# Reading an antibody interface on RidA, one mutation at a time

The surface this antibody covers is mostly helical, with loops and a little strand at its edges. It mixes hydrophobic side chains with charged and polar ones. It belongs to the enamine deaminase RidA from Alphaproteobacteria, a member of the YjgF/YER057c/UK114 family that clears reactive enamine intermediates.

Target sequence: MLTVHTLNDRICAHSNSAAHGLEIPANARILFCNGQVGARLDGTVPEDPRQQIEVIFERIGIILAAARMTFGDVVKFTVYVTDKSILPDYLRVRGQIMGDHNPPATLLIVAAFPRPGVQVEIETIAAKAD

The binder is an antibody Fv of 236 residues, made of a heavy-chain and a light-chain variable domain.

Starting design: VH: EVQLVESGGGLVQPGRSLRLSCTASGFSISRNTMSWVRQAPGKGLEWVAEIIGGDGIEHTEYAESVKGRFTISRDDSKSIVYLQMNSLRTEDTALYYCTREGVSDLGSRFKVFLGMAVWGKGTTVTVSS VL: DIQMTQSPSSVSASVGDRVTITCRASQSVDKYLNWYQQKPGKAPKLLIYAASKLHSGVPSRFSGSGSGTDFTLTISSLQPEDFASYFCQQSDSHPNTFGGGTKVEME

Modelled complex:
């Protein structure tokens, strides 16, 4: 069972209820997912960053399932975008998928990615006590 | 049950202010895109504003007709979305709906652009001199 | 702002008729197009999202098609409960503009 720390009355959070910290129990197995970009199975990257985000979460779901985990086991997202206008779309997909689970995240705007056409990359860490 | 209930409407004079509230139940507003949509008497629908937040950021958007005068905000702990309406004009007269974006089905799980699936009954704002 | 032009503005039809409503965007909105039904005195109800995806609980007589700038809502066999106003909405870019609406009336 993950321990959630929400400290809104001691750490000023920008109008949300996101967890400030998330502790992993000592007996949990930990999954470090490779950073995911919005490339389809055939290698194409959609021009629309919103479609890239959809592909990224689908791919994260596949990785989690291979480890017998779900999005409920995610303990950290790190999100890289090339433009801040992309962030609302990330928030929509995250909100839809995560349900009541709200893990800590870091959101960054970066200049570019090595792969042409990539506008979003998401790094994921998950943990589950079986 | 998922439900949105708007309140705070009324009759006001031009130039005055009014604050609408939307109380949400059955879901967490912190992870959902919440919007205001208005409908003038006998007219169509007009998107007014939206708010989405998470991960230490908050994003708001406004229709050009209300930008600078209206402010959307939320209080996650009370499950309330607000629309602060300043410098009201007669053309702001409308029934104001609170809405939530998204659908609860597995086939749509990863889609970014879900429609407004949950609507309140609306609260009437009348701006007249 | 993206202008959404909906036609016709009204249509008179009988139960059993096929009704087609069109929506045109002033620039491409890809597939980010929604359709809503609104009965008098009631809030709008989502019918179709992403141009062609039926919202849960919406009867299969409703269908949507199109991408880019031209979109169509079709009611294959009009039922008594389908007499209402219908609105399209683009959700590609802000403001997420609605079409002017189409009123489907009993002939």
């Amino acid at each position: 069972m993950l321990t959630v720390h929400t400290l809104n009355d001691r750490i000023c959070a920008h109008s949300n209820s996101a967890a400030h910290g998330l502790e992993i129990p000592a007996n949990a197995r930990i999954l470090f997912c490779n950073g995911q970009v919005g490339a389809r199975l055939d290698g194409t990257v959609p021009e629309d960053p919103r479609q890239q985000i959809e592909v990224i979460f689908e791919r994260i779901g596949i990785i989690l399932a291979a480890a017998r985990m779900t999005f409920g086991d995610v303990v950290k997202f790190t999100v890289y975008v090339t433009d801040k206008s992309i962030l609302p779309d990330y928030l929509r997909v995250r909100g839809q998928i995560m349900g009541d689970h709200n893990p800590p995240a870091t959101l960054l705007i970066v200049a570019a990615f090595p792969r042409p056409g990539v506008q979003v990359e998401i790094e994921t860490i998950a943990a589950k006590a079986d | 049950e998922v439900q949105l209930v708007e309140s705070g409407g009324g009759l006001v004079q031009p130039g005055r202010s009014l604050r609408l509230s939307c109380t949400a139940s059955g879901f967490s507003i912190s992870r959902n895109t919440m919007s205001w949509v208005r409908q003038a008497p006998g007219k169509g629908l007009e998107w007014v504003a939206e708010i989405i937040g998470g991960d230490g950021i908050e994003h708001t958007e406004y229709a050009e007709s209300v930008k600078g005068r209206f402010t959307i905000s939320r209080d996650d702990s009370k499950s309330i979305v607000y629309l602060q309406m300043n410098s009201l004009r007669t053309e702001d007269t409308a029934l104001y709906y609170c809405t939530r974006e998204g659908v609860s089905d597995l086939g749509s799980r990863f889609k970014v652009f879900l429609g407004m699936a949950v609507w309140g009954k609306g609260t009437t704002v009348t701006v007249s001199s | 702002d993206i202008q959404m032009t909906q036609s016709p503005s009204s249509v008179s039809a009988s139960v059993g008729d096929r009704v087609t409503i069109t929506c045109r965007a002033s620039q491409s909105v890809d597939k980010y197009l929604n359709w809503y039904q609104q009965k008098p005195g009631k809030a709008p109800k989502l019918l179709i999202y992403a141009a062609s995806k039926l919202h849960s609980g919406v009867p299969s007589r409703f269908s949507g098609s199109g991408s880019g700038t031209d979109f169509t809502l079709t009611i294959s066999s009009l039922q008594p409960e389908d007499f209402a106003s219908y609105f399209c909405q683009q959700s590609d870019s802000h403001p997420n503009t609605f079409g002017g609406g189409t009123k489907v009336e009993m002939e």

Residues are numbered sequentially along each chain, not by an antibody convention. All structures and binding effects described here come from computation, and none has been measured.

In the starting model, heavy-chain CDR-H2 lies against target Leu87, Leu91 and their neighbours, while heavy-chain Glu50 and Glu101 form salt bridges with target Arg92. The long CDR-H3 reaches across to target Phe57 and Phe71, and the light chain meets the target around Arg50. This design is the current lead as the trials begin.

## Trial 1: Heavy-chain I52D

Heavy-chain Ile52, in CDR-H2, rests against target Leu91 and Arg92. What happens when I52D places a negative charge beside that arginine?

Result: Predicted affinity is lower, and the starting design remains the current lead. The variant cannot be placed reliably on the target, so its contacts are unknown. Aspartate probably gives up hydrophobic contact with target Leu91 and is costly to strip of water, which a nearby positive charge need not repay.

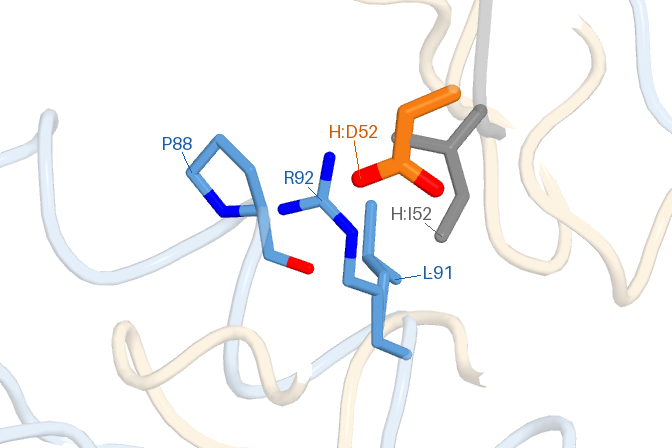
Heavy-chain I52D is laid onto the earlier design's pose, with the old side chain gray, the new one orange, and target Pro88, Leu91 and Arg92 blue. In every panel, a dashed line is a polar contact in that particular model; the text goes by what most predictions agree on, which may be fewer bonds.

## Trial 2: Heavy-chain G54H

Heavy-chain Gly54, also in CDR-H2, only grazes target Asn16 and Leu91. How does the design fare when G54H adds a side chain here?

Result: The variant scores below the current lead and is set aside. Its position on the target is too uncertain to assign contacts. The histidine ring may crowd the interface, or the loop may need a backbone shape that glycine adopts more easily.

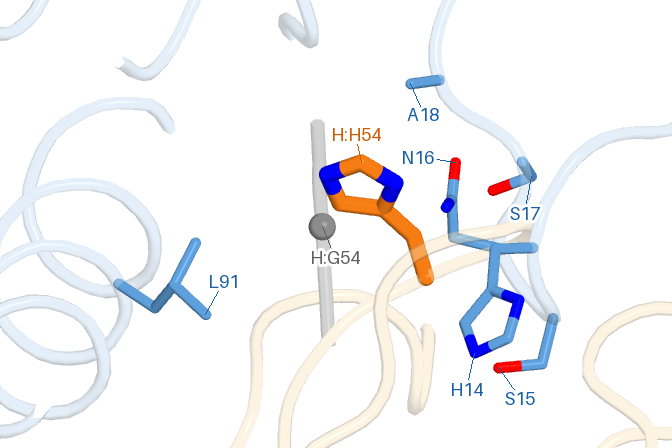
Heavy-chain G54H is laid onto the earlier design's pose beside target His14 through Ala18 and Leu91.

## Trial 3: Heavy-chain F110W

In CDR-H3, heavy-chain Phe110 sits against target Phe57, Glu58, Phe71 and Ile97. What does the larger ring system of F110W do on this mostly hydrophobic patch?

Result: Predicted affinity is about the same, so the mutation is not kept. Tryptophan contacts target Glu54, Glu58 and Ile97 but leaves both phenylalanines, while heavy-chain Leu106 gains contact with target His101. The extra bulk seems to trade one set of contacts for another of similar worth.

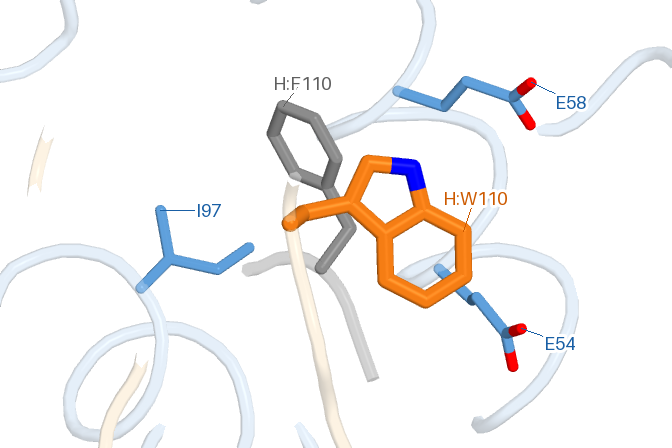
Heavy-chain F110W is shown with target Glu54, Glu58 and Ile97, with the old binder laid onto the new pose.

## Trial 4: Heavy-chain T33V

Heavy-chain Thr33, in CDR-H1, hydrogen-bonds to target Arg92. Does it matter if T33V swaps its hydroxyl for a methyl group?

Result: The variant scores level with the current lead, and threonine stays. Valine loses the hydrogen bond but still lies against target Arg92. Since that arginine already has two glutamate partners, one more polar contact may add little.

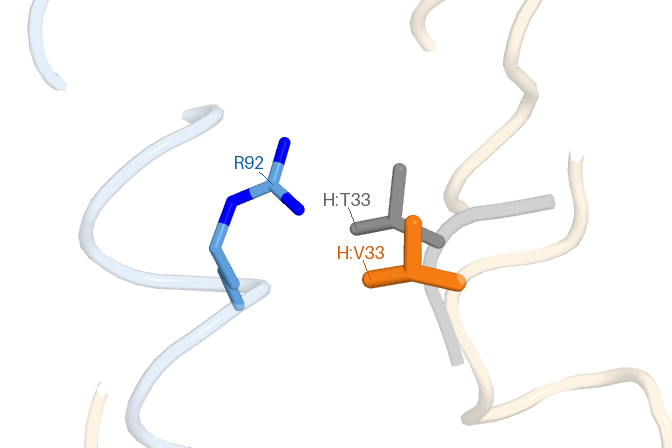
Heavy-chain T33V is shown next to target Arg92.

## Trial 5: Heavy-chain F110P

The current lead still has heavy-chain Phe110 against target Phe57, Glu58, Phe71 and Ile97. What follows when F110P replaces the aromatic ring with the small ring of proline?

Result: Predicted affinity is far higher, and this variant becomes the current lead. Proline touches the same target residues. Nearby, heavy-chain Leu106 gains a backbone hydrogen bond to target Thr70 and contact with target His101, and the backbone of heavy-chain Gly107 pairs with that of target Phe71. In CDR-H2, Asp55 loses its hydrogen bond to target Tyr90, and Ile57 its contact with target Leu107.

Proline restricts the backbone, so it may hold CDR-H3 in a shape that fits the target while still covering the hydrophobic patch. A mutation can thus matter through what its neighbours do.

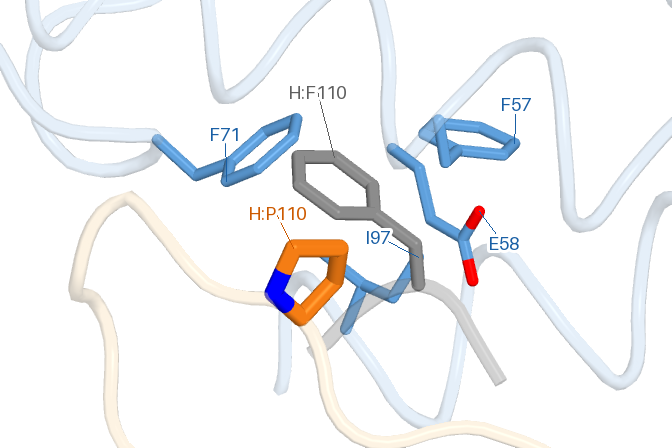
Heavy-chain F110P is shown with target Phe57, Glu58, Phe71 and Ile97, with the old binder laid onto the new pose.

## Trial 6: Light-chain N96W

Light-chain Asn96, in CDR-L3, has no consistent contact with the target. What comes of extending its reach with N96W?

Result: The mutation is expected to reduce affinity and is dropped. Tryptophan only brushes target Arg92. Some contacts appear elsewhere, including those of heavy-chain Val112 with target Arg50 and Glu54. However, heavy-chain Glu101 and Val103 lose interactions with target Gln96, and heavy-chain Ser28 loses its bond to target Asp100. The bulky ring may displace heavy-chain loops while offering little itself.

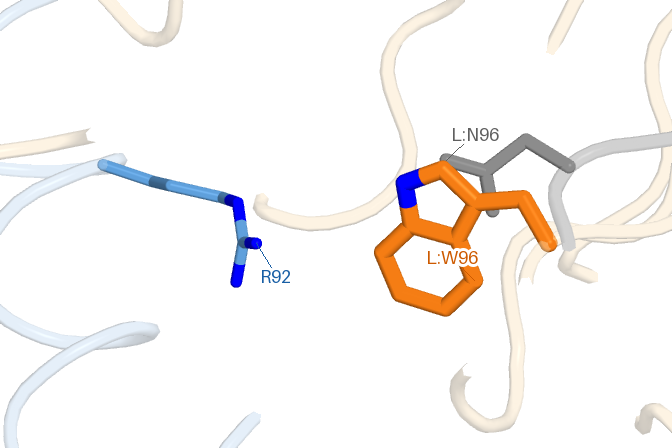
Light-chain N96W is shown near target Arg92.

## Trial 7: Heavy-chain S104A

Heavy-chain Ser104, in CDR-H3, shares a backbone-to-backbone hydrogen bond with target Gln96. How much changes when S104A removes just the side-chain hydroxyl?

Result: The variant scores far below the current lead, so serine is retained. Alanine makes only faint contact with target Gln96, and the backbone bond is gone. Heavy-chain Leu106 also loses its interactions with target Thr70, Gly72 and His101. New contacts, such as a hydrogen bond from heavy-chain Ser30 to target Ser17, evidently do not compensate. The hydroxyl probably supports the loop shape that lets the backbone bonds form.

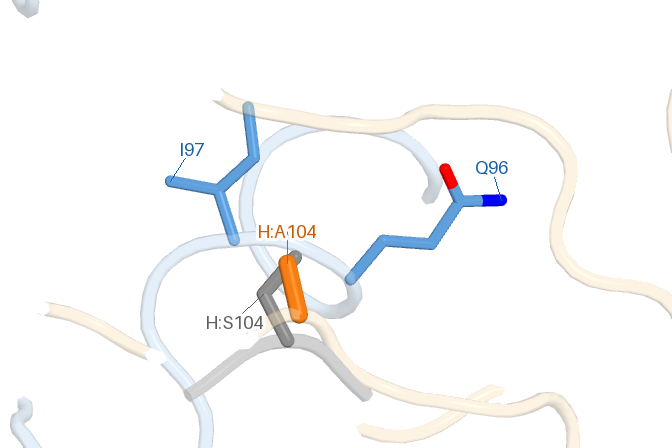
Heavy-chain S104A is shown with target Gln96 and Ile97.

## Trial 8: Heavy-chain G107N

The backbone of heavy-chain Gly107, in CDR-H3, hydrogen-bonds to that of target Phe71. What is the effect of adding a polar side chain through G107N?

Result: Predicted affinity hardly moves, and the current lead stands. Asparagine lacks the bond to target Phe71 and just skims target Thr70. Heavy-chain Val103, Leu106 and Ser108 also lose interactions with target Gln96, Thr70 and Ala65, respectively. The contacts do not explain why these losses are tolerated.

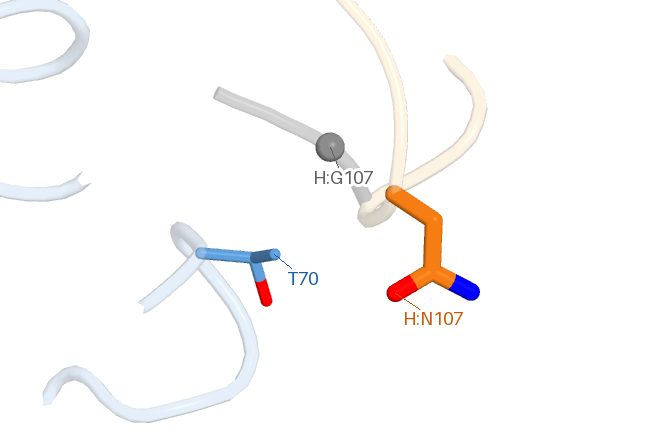
Heavy-chain G107N is shown beside target Thr70.

## Trial 9: Heavy-chain F113G

In the current lead, heavy-chain Phe113 of CDR-H3 lies against target Arg50, Glu54 and Val93, and its backbone hydrogen-bonds to target Gln96. What happens when F113G removes the whole side chain?

Result: The variant scores above the current lead and takes its place, now carrying heavy-chain F110P/F113G. Glycine keeps the backbone bond to target Gln96. Light-chain Tyr32 now touches and hydrogen-bonds to target Glu54, and heavy-chain Asp55 regains its bond to target Tyr90, although heavy-chain Val112 leaves target Val93.

Removing the ring may let the tyrosine reach the glutamate, giving that charged group a polar partner. Glycine's flexibility could also relieve strain in the loop.

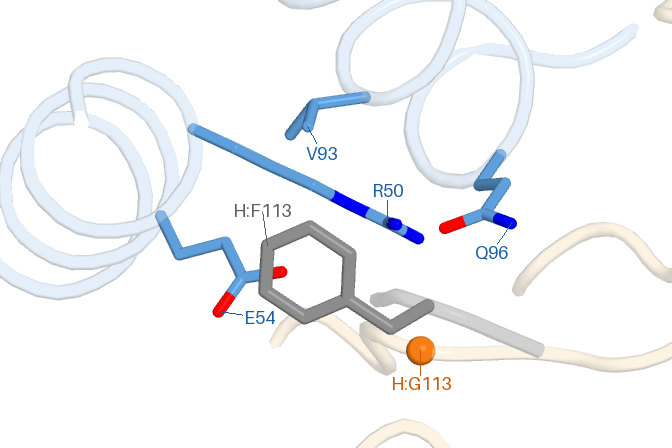
Heavy-chain F113G is shown with target Arg50, Glu54, Val93 and Gln96.

## Trial 10: Heavy-chain S104L

Heavy-chain Ser104 now bonds to the backbone of target Gln96 through both its own backbone and its hydroxyl, and it touches target Ile97. How does the larger, hydrophobic side chain of S104L fare beside that isoleucine?

Result: Predicted affinity is far lower, and the current lead is unchanged. Leucine rests on target Gln96 but makes neither hydrogen bond. Heavy-chain Val103 loses contact with target Gln96 and Gly99, and heavy-chain Leu106 loses its bond to target Thr70. Gains elsewhere include a salt bridge between heavy-chain Arg109 and target Glu58.

Both small alanine and large leucine do badly here, which suggests that the missing hydroxyl matters more than size alone.

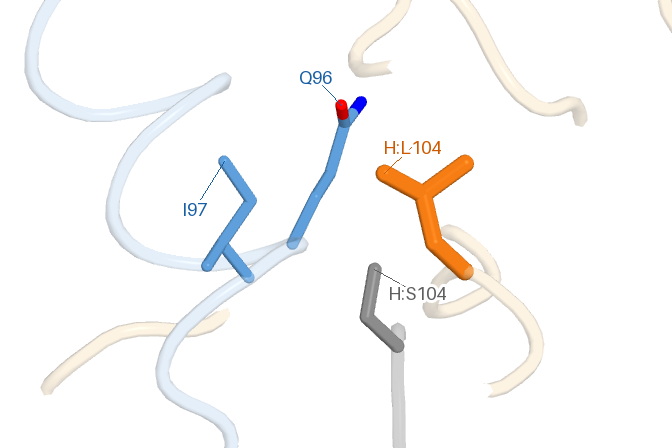
Heavy-chain S104L is shown with target Gln96 and Ile97.

## Trial 11: Heavy-chain R31T

Heavy-chain Arg31, in CDR-H1, touches and hydrogen-bonds to target Asn102, but it also sits near the positive charge of target Arg94. What does the short, neutral side chain of R31T change?

Result: The two designs score about equally, so arginine stays. Threonine keeps contact with target Asn102 and hydrogen-bonds to the backbone of target Gly99 instead. The repulsion it removes may have been weak, or the relief may be offset by losing arginine's own interactions.

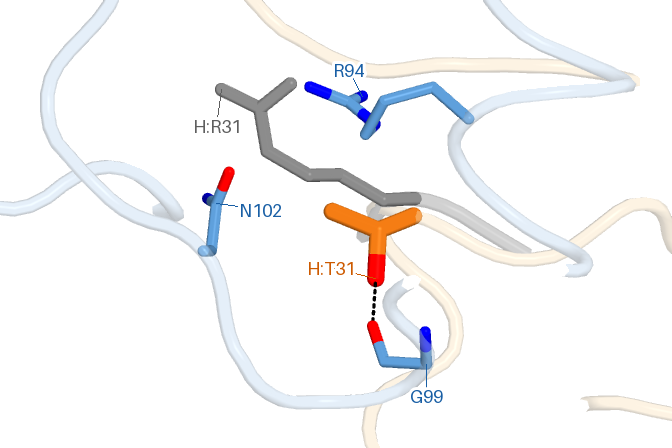
Heavy-chain R31T is shown with target Arg94, Gly99 and Asn102.

## Trial 12: Heavy-chain S108H

Heavy-chain Ser108, in CDR-H3, touches target Ala65. Does the ring introduced by S108H make a difference?

Result: No clear change in affinity is expected, and the mutation is not carried forward. Histidine touches the same alanine, while heavy-chain Asp76 in the framework loses contact with target Asn16. The site appears to have room for the ring but no new partner for it.

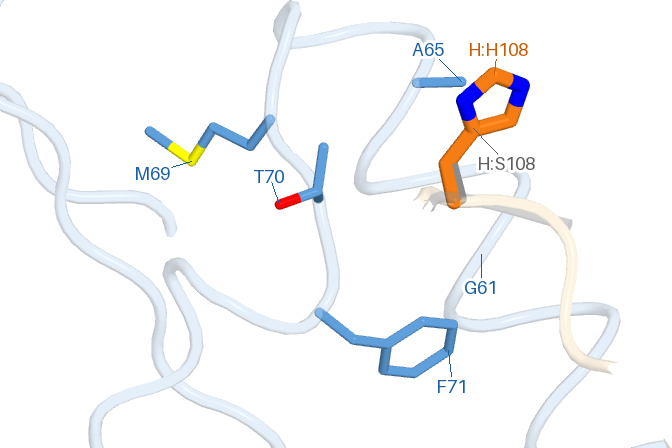
Heavy-chain S108H is shown among target Gly61, Ala65, Met69, Thr70 and Phe71.

## Trial 13: Heavy-chain S28K

Heavy-chain Ser28, in CDR-H1, hydrogen-bonds through its backbone to target Asp100. What happens when S28K brings a positive charge near this acidic residue?

Result: Predicted affinity is essentially unchanged, and the current lead holds. Lysine preserves the backbone bond and lies against target Asp100 without forming a salt bridge. The useful interaction here probably belongs to the backbone, which either residue supplies.

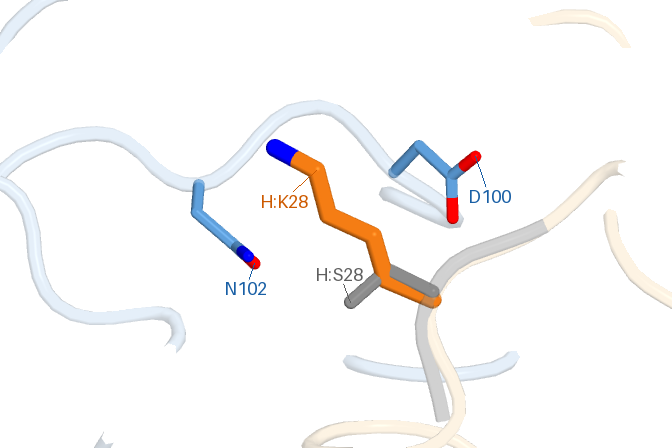
Heavy-chain S28K is shown with target Asp100 and Asn102.

## Trial 14: Heavy-chain I57V

Heavy-chain Ile57, in CDR-H2, nestles against target Leu87, Leu91 and Leu107. How does the design respond when I57V trims away one carbon?

Result: The variant scores on a par with the current lead, and isoleucine remains. Valine no longer reaches target Leu107 but still covers the other two leucines, which seems to be enough.

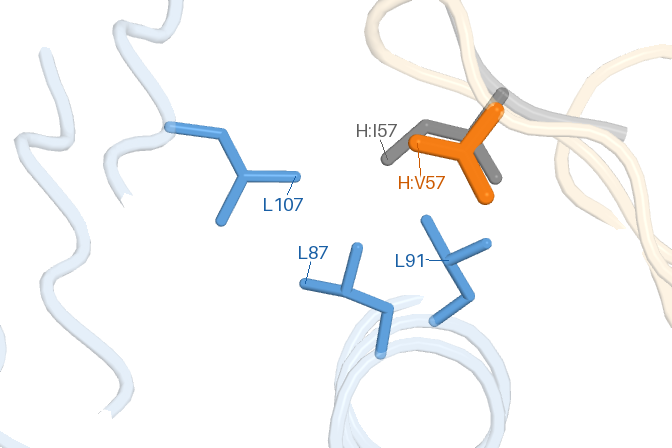
Heavy-chain I57V is shown with target Leu87, Leu91 and Leu107.

## The final design

The best design in the series carries heavy-chain F110P/F113G. Its predicted affinity is far higher than that of the starting design, and its interface is modelled with moderate confidence.

Final sequence: VH: EVQLVESGGGLVQPGRSLRLSCTASGFSISRNTMSWVRQAPGKGLEWVAEIIGGDGIEHTEYAESVKGRFTISRDDSKSIVYLQMNSLRTEDTALYYCTREGVSDLGSRPKVGLGMAVWGKGTTVTVSS VL: DIQMTQSPSSVSASVGDRVTITCRASQSVDKYLNWYQQKPGKAPKLLIYAASKLHSGVPSRFSGSGSGTDFTLTISSLQPEDFASYFCQQSDSHPNTFGGGTKVEME

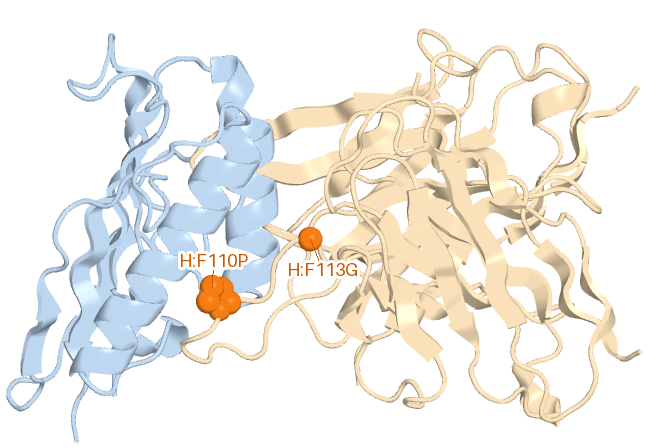
The whole final complex shows the target in pale blue and the binder in pale orange, with orange spheres marking heavy-chain F110P/F113G.

## What this target wants from a binder

The predictions favor a CDR-H3 shaped to make backbone hydrogen bonds with the target, especially at target Gln96. Among the heavy-chain residues tried, that means serine at 104, proline at 110 against target Phe57, Phe71 and Ile97, and glycine at 113, which appears to leave room for light-chain Tyr32 to meet target Glu54.

They also favor branched hydrophobic side chains over the patch around target Leu91, with isoleucine at heavy-chain 52 and isoleucine or valine at heavy-chain 57. In the final model, heavy-chain Glu50 and Glu101 pair with target Arg92, and heavy-chain Asp55 with target Arg94, although no trial tests these acids directly. Heavy-chain positions 28, 31, 33, 107 and 108 each tolerate the one substitution tried, with no clear gain.

The predictions argue against aspartate at heavy-chain 52, bulky rings at heavy-chain 54 or light-chain 96, and above all the loss of the serine hydroxyl at heavy-chain 104.